The starting design is a 92-residue helical minibinder that rests its second and third helices against the sulfurtransferase TusE. Every structure and binding outcome described here is computed, and none comes from an experiment.

Target sequence: MEFNGTEISTDAQGYLTHLQDWSEALAGEIARREGITLSEAHWQVIHFVRAFYLQYNTSPAVRMLVKAMAQAYGEEKGNSRYLFRLFPEGPAKQATKIAGLPKPVKCL

Starting binder: SELAREIERLIAESARLLKILKRMVENAGSASFSAIERLIEIVRKVMQELFNKALADEEPPSEDRSRRDSEAISLFFIRESLRKAHERKKSQ

In silico complex, binder last:
Amino acid sequence: MEFNGTEISTDAQGYLTHLQDWSEALAGEIARREGITLSEAHWQVIHFVRAFYLQYNTSPAVRMLVKAMAQAYGEEKGNSRYLFRLFPEGPAKQATKIAGLPKPVKCL
Amino acid sequence: SELAREIERLIAESARLLKILKRMVENAGSASFSAIERLIEIVRKVMQELFNKALADEEPPSEDRSRRDSEAISLFFIRESLRKAHERKKSQ
């Protein structure tokens, strides 16, 4: 994909192939291509997904996102209905892609 | 099975270490930062081994899965709490 005059390498599904290319500005462009305008609520999820991946070398499943969001922000934000409103194509999938992380082979 | 017993053992081990880690973070006031970081890495490695043993297919609900997931979230927030405490000390 092209971003700010630079070619950014992605796979066929749009996942970054070089994780070091990621920036918050690039996350905004990936989200825009997914039909998403990033809000503070989106960033809360994206930052968790990135931190989780860096800690465990794997991406969290929707149930893990729910648990984490519920603990951090309460049940109003810690439920799958809220997360699917933020990421209509699937919170685990879209948050991982926007976070610039590898396509998950399996989700926890 | 042998795998099931190993998973149960790892979950119990990480739970015990998380309890110790939580007390160290709450009580030490960062006096033993390197010891806390070493224990964090031990627990993180146990959790990573648990995730490596997870099935390739979607895991069914189980008490072990629930405990593992809760422990992984607990470690995440312990590390976040430590990061915030460290940033406050740098600001003072």

On binder helix 2, R44, M47 and F51 gather around target Y56, which A72 and L75 also reach from helix 3. The binder's I73, F76 and F77 cover a largely nonpolar surface that includes target F48, M64 and A68. Binder D69 forms a salt bridge with target R63, while binder R44 and R79 hydrogen-bond to target Q55. This design begins as the current lead, the sequence on which each variant is built.

The first variant combines L75A, at a leucine touching target Y56, with F77Q, at a ring lying against target A68, Q71 and A72. Predicted binding is much weaker, and no reliable placement emerges. Both swaps remove hydrophobic surface, a plausible cause, though their effects cannot be separated.

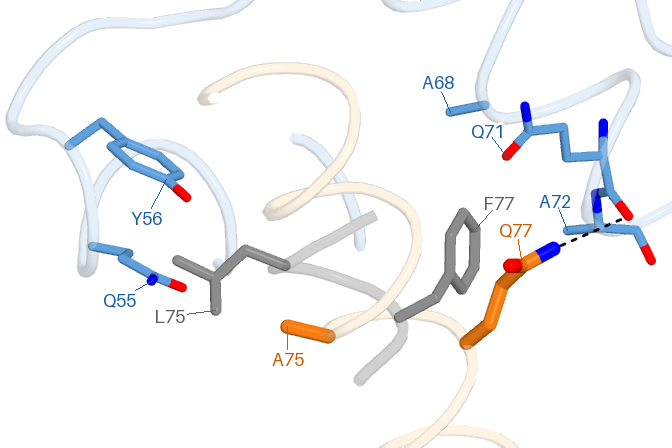
L75A and F77Q near target Q55, Y56, A68, Q71 and A72, with old side chains gray, new ones orange and target residues blue. The close-ups each come from a single predicted structure, whose polar contacts are dashed; the discussion ignores those that don't recur across predictions.

D69L replaces the salt-bridge partner of target R63, and I73V shortens a side chain set among target F48, M64, K67 and A68. The modelled interaction gets weaker. The binder shifts, leaving L69 against target M64 and V73 against target F52 and M64. Losing the charge pair, the fuller packing or both probably accounts for the decline.

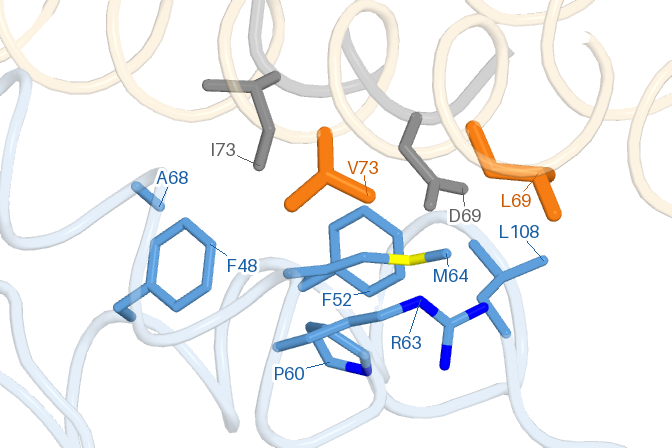
D69L and I73V among target F48, F52, R63, M64 and A68.

Binder F51 lies across target F52, Y56, T58 and L108, while its neighbour N52 has no consistent partner. With F51M and N52K, the design is a far poorer predicted binder. The methionine keeps target F52 and Y56 but trades T58 and L108 for M64, the lysine finds no partner, and binder R44 disengages. A flexible chain may fit this aromatic patch less well than a flat ring.

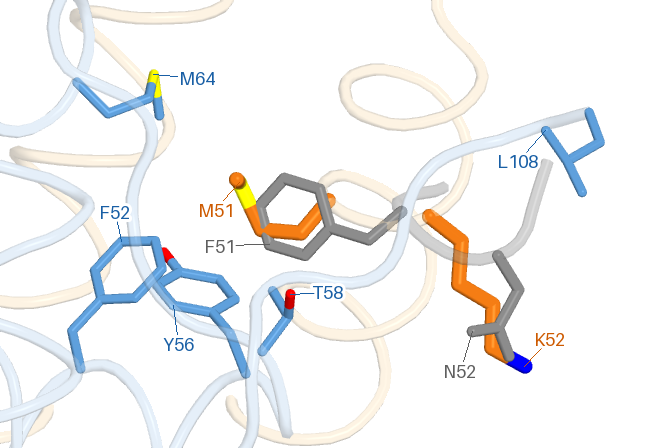
F51M and N52K with target F52, Y56, T58, M64 and L108.

Q48L alters a residue that grazes target Y56 and N57, and R79L one that hydrogen-bonds to target Q55. This variant is predicted to bind much worse. The leucines meet target Y56 and Q55 respectively, but the hydrogen bonds from binder R79 and R44 are gone, although E80 gains one. Nonpolar contact seems a poor substitute at this polar edge.

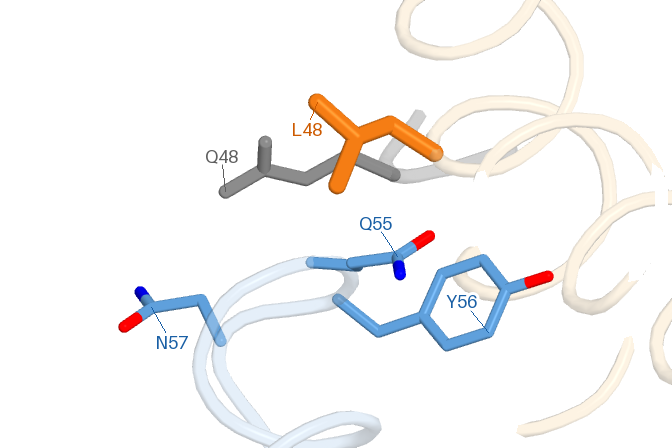
Q48L beside target Q55, Y56 and N57.

L75S and F77M revisit the leucine on target Y56 and the ring on target A68, Q71 and A72. The modelled interaction gets far weaker, with no dependable binding arrangement. Methionine preserves hydrophobic character at position 77, but that is apparently insufficient when the ring is gone and position 75 is small and polar.

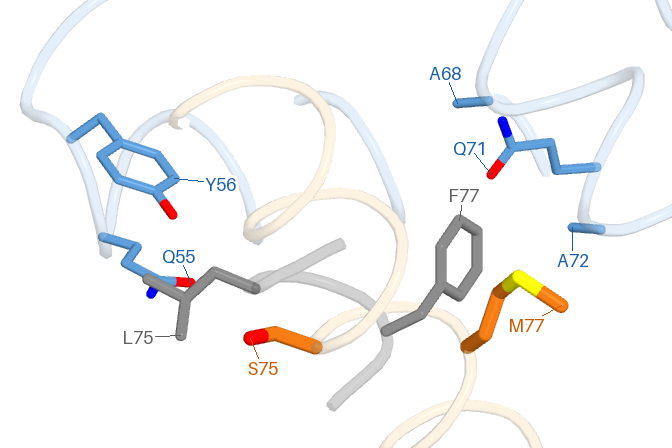
L75S and F77M near target Q55, Y56, A68, Q71 and A72.

R68L removes a positive charge close to target R63, while L75M changes the leucine against target Y56. Predicted binding is much weaker, and the binder's position becomes uncertain. Any relief of charge repulsion seems outweighed, perhaps because leucine's branched shape matters at position 75 or because R68 supports its own helix.

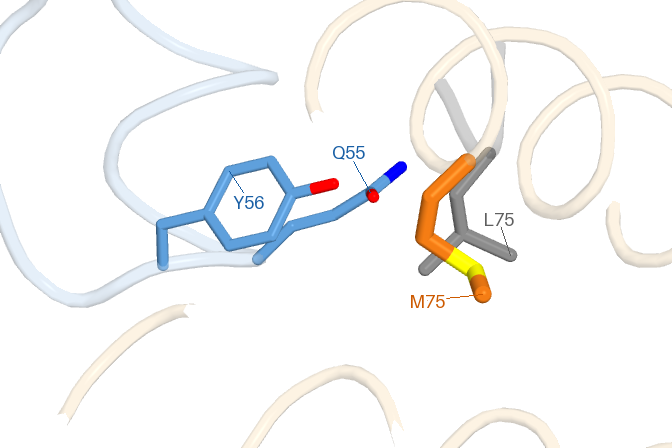
L75M beside target Q55 and Y56.

Binder R65 also lies against the like-charged target R63, and binder F76 covers target F48 and A51. Swapping them as R65V and F76A gives a much poorer predicted binder that cannot be placed with confidence. Stripping a large ring from the hydrophobic centre is the likelier cause, although valine is also unfavourable in helices.

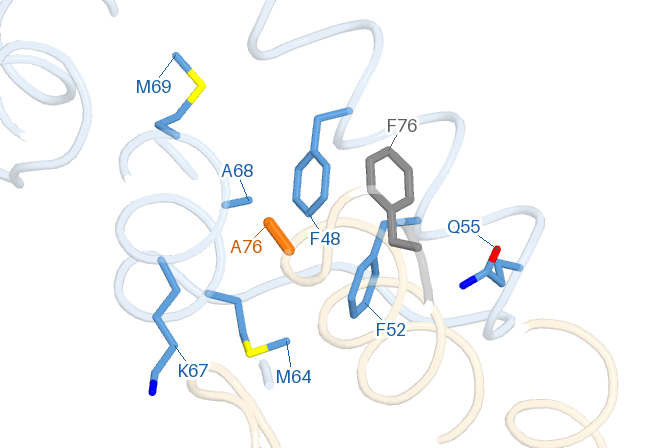
F76A, overlaid on the current lead's pose, with target F48, F52, Q55 and M64.

R44N shortens the arginine that touches target Y56 and bonds to the backbone of target Q55, and L55I reshapes a leucine that only brushes target K106. The pair is predicted to bind far worse. Binder I55 now meets target F52 and T58, but N44 makes no lasting contact and binder F51 leaves target L108. Asparagine probably lacks the reach, and both new residues suit helices less well.

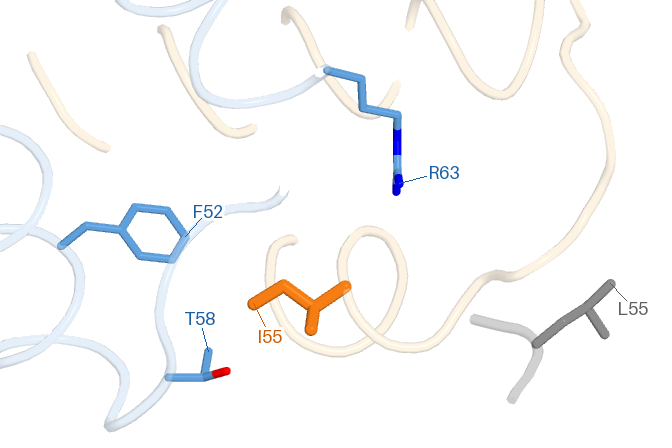
L55I with target F52, T58 and R63, the earlier binder overlaid on the new pose.

L55Q changes the same leucine near target K106, and F76D replaces the ring over target F48 and A51. The modelled interaction gets much weaker, and no trustworthy complex results. Burying a carboxylate against nonpolar residues should be costly, which makes position 76 the main suspect.

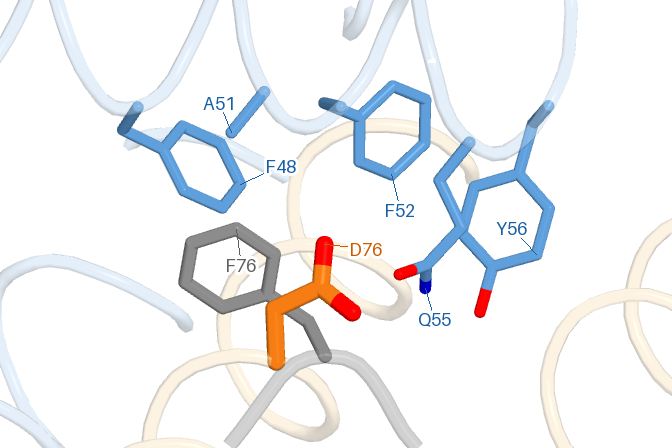
F76D, overlaid on the current lead's pose, with target F48, A51, F52, Q55 and Y56.

F51L trims the ring spanning target F52, Y56, T58 and L108, while A72T enlarges a binder alanine beside target Y56. Predicted binding is weaker. The threonine keeps the backbone hydrogen bond to target Y56 and adds contact with target F52 and M64, but the leucine reaches only Y56. The added packing apparently fails to repay the loss of the ring.

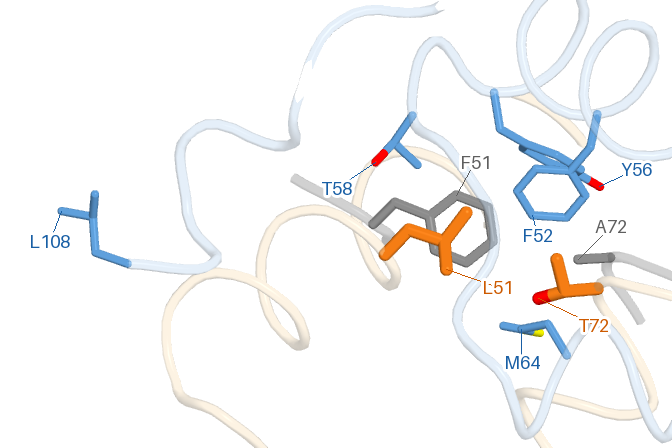
F51L and A72T among target F52, Y56, T58, M64 and L108.

A56Y puts a bulky ring where alanine skims target K106, and R65E reverses a charge next to target R63. The result is a far poorer predicted binder, without a well-defined docking position. Glutamate ought to complement arginine, so simple charge matching does not explain this; crowding by the tyrosine is one possibility.

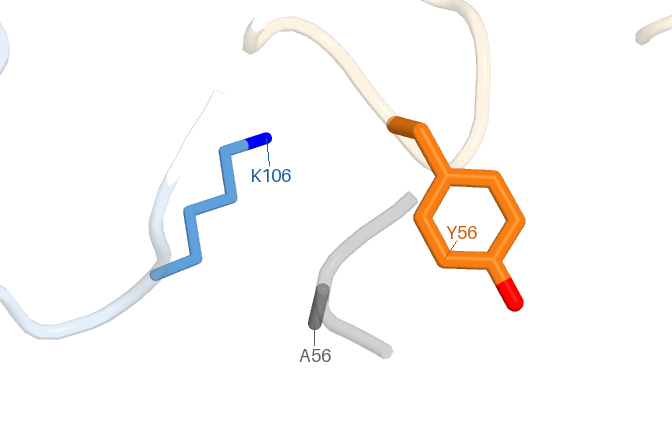
A56Y near target K106, overlaid on the current lead's pose.

F33P changes a helix 2 residue with no regular target contact, and M47Q replaces a methionine resting on target Y56. The modelled interaction gets stronger, and both swaps pass into the current lead. Binder Q47 still lies against target Y56 and now hydrogen-bonds to both it and Q55. Binder L55 and E58 gain contacts with target Y56 and K106 respectively, as R44 lets go. An amide of about methionine's length plausibly suits these polar groups, though the proline may contribute through the fold.

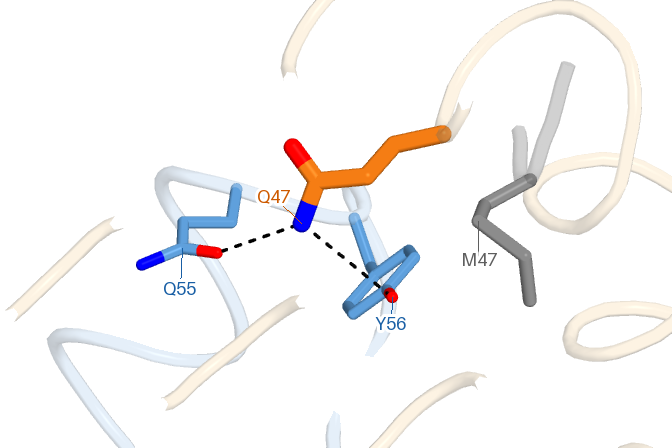
M47Q beside target Q55 and Y56.

In this lead, binder S70 hydrogen-bonds to target K67 and binder R79 leans on target Q55. A variant with S70T and R79N is predicted to bind worse. The asparagine still touches target Q55, whereas the threonine only grazes K67. The lost hydrogen bond or the shorter, uncharged side chain at position 79 could be responsible.

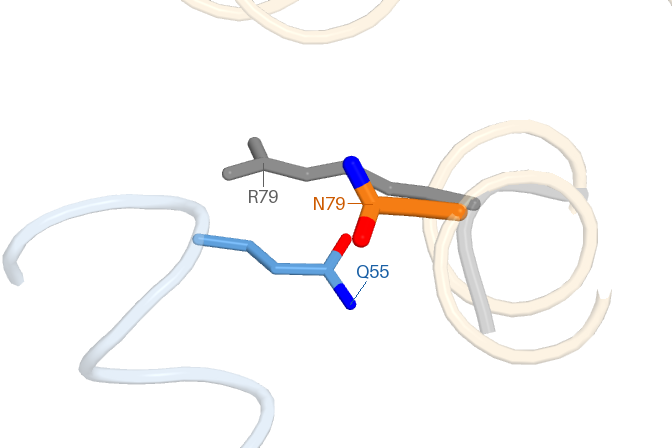
R79N beside target Q55.

N52Y and R65Y place tyrosines at an asparagine that now touches target Y56 and at the arginine against target R63. Predicted binding is far weaker, and the model settles on no clear arrangement. The rings may be too bulky for these sites, but there are no contacts to confirm it.

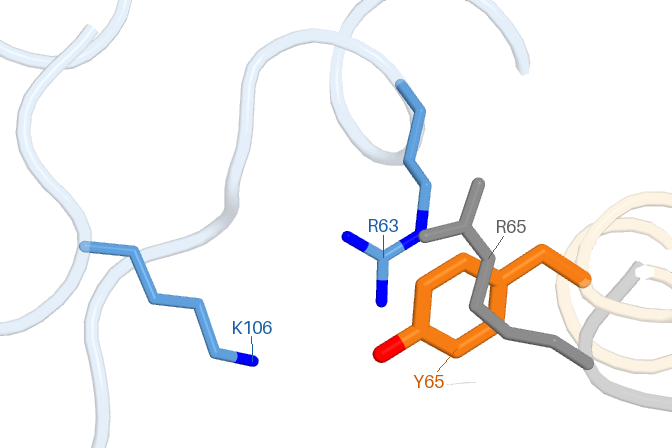
R65Y with target R63 and K106, overlaid on the current lead's pose.

Binder I73 sits against target M64, K67 and A68, and binder E80 hydrogen-bonds to target Q55. With I73K and E80K, the modelled interaction gets much weaker and the placement is unreliable. Lysine at 73 would bring a charge onto a nonpolar patch beside target K67, while lysine at 80 cannot accept a hydrogen bond as glutamate can.

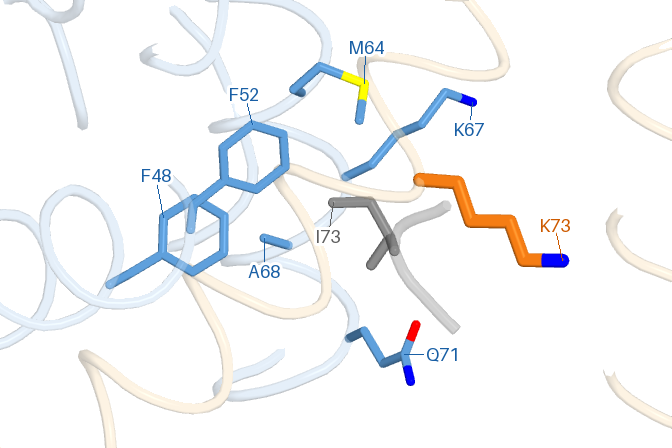
I73K, overlaid on the current lead's pose, among target F48, F52, M64, K67, A68 and Q71.

Q47M restores methionine where glutamine bonds to target Q55 and Y56, and D69E lengthens the acid paired with target R63. This is a much poorer predicted binder, with no convincing pose. Since the starting design docks with methionine at 47, suspicion falls partly on the longer acid, which may fit badly among target R63, M64 and K67.

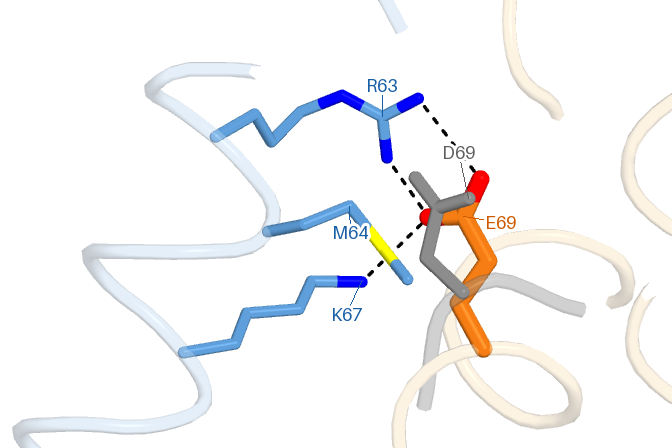
D69E with target R63, M64 and K67.

D57L alters a loop residue at the fringe of target K106, and F77Y adds a hydroxyl to the ring on target A68, Q71 and A72. The variant is predicted to bind far worse. The binder shifts, its tyrosine loses target A68, and its new leucine finds no steady partner. The hydroxyl may be hard to bury, or the loop may depend on its aspartate.

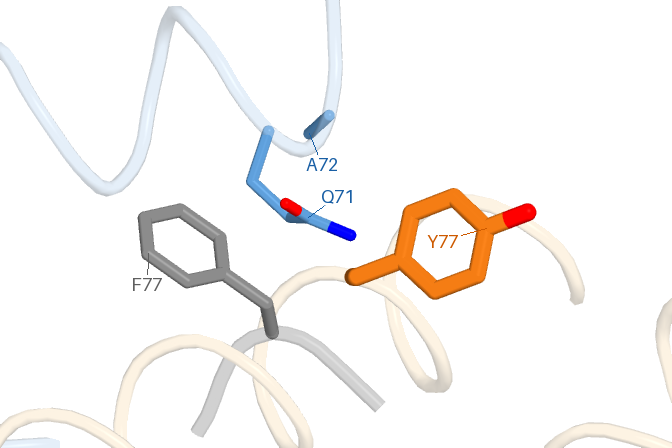
F77Y with target Q71 and A72, the earlier binder overlaid on the new pose.

A28P changes a loop alanine that has no stable target contact, and S70T replaces the serine bonded to target K67. Predicted binding is stronger, and both swaps are kept. The proline stays out of contact, while binder T70 makes a backbone hydrogen bond with target Q71. Binder R44 and Q48 bond to the backbones of target Q55 and Y56 respectively, although Q47 loses its bond to Q55. Because S70T also appears in a weaker predicted binder, the gain may depend on proline stiffening the loop or on retaining R79.

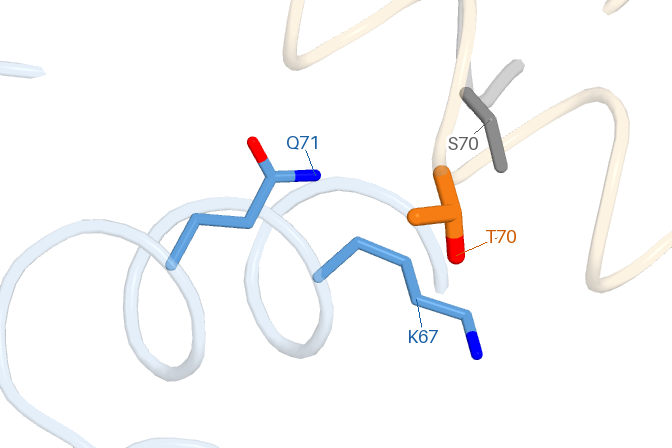
S70T beside target K67 and Q71.

This variant, carrying A28P, F33P, M47Q and S70T, is the best overall. It is predicted to bind far better than the starting design, and its interface is modelled with confidence.

Final binder: SELAREIERLIAESARLLKILKRMVENPGSASPSAIERLIEIVRKVQQELFNKALADEEPPSEDRSRRDTEAISLFFIRESLRKAHERKKSQ

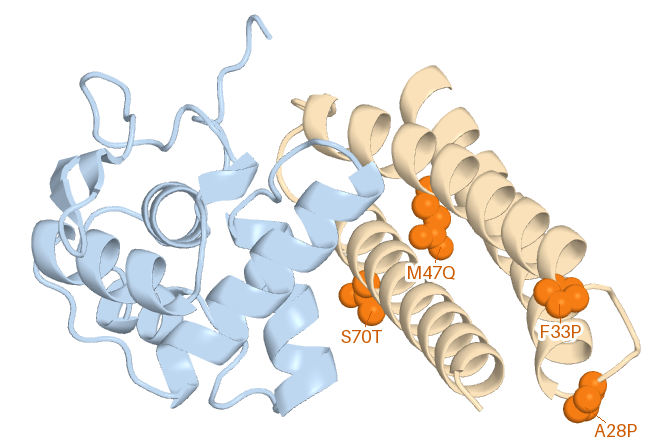
The final complex, with the target pale blue, the binder pale orange and the side chains that differ from the start as orange spheres.

Against TusE, the predictions favor a hydrophobic centre bordered by hydrogen bonds. Binder positions 51, 76 and 77 do best with phenylalanine and 73 with isoleucine, together covering target F48, F52, Y56, M64 and A68. Leucine is worth keeping at 75, since every variant replacing it is a far poorer predicted binder. Around target Q55 and Y56, the favored binder side chains are long and polar: R44, Q47, Q48, R79 and E80. A short acid at 69 pairs with target R63, and prolines at 28 and 33 accompany the gains from outside the interface.

The predictions disfavor shrinking the central side chains, adding charge or polarity among them, and placing tyrosines at peripheral positions 52, 56 and 65. Variants that remove the binder arginines near target R63 also fare badly, despite the apparent repulsion. Because all the swaps come in pairs, each single-position preference remains an inference.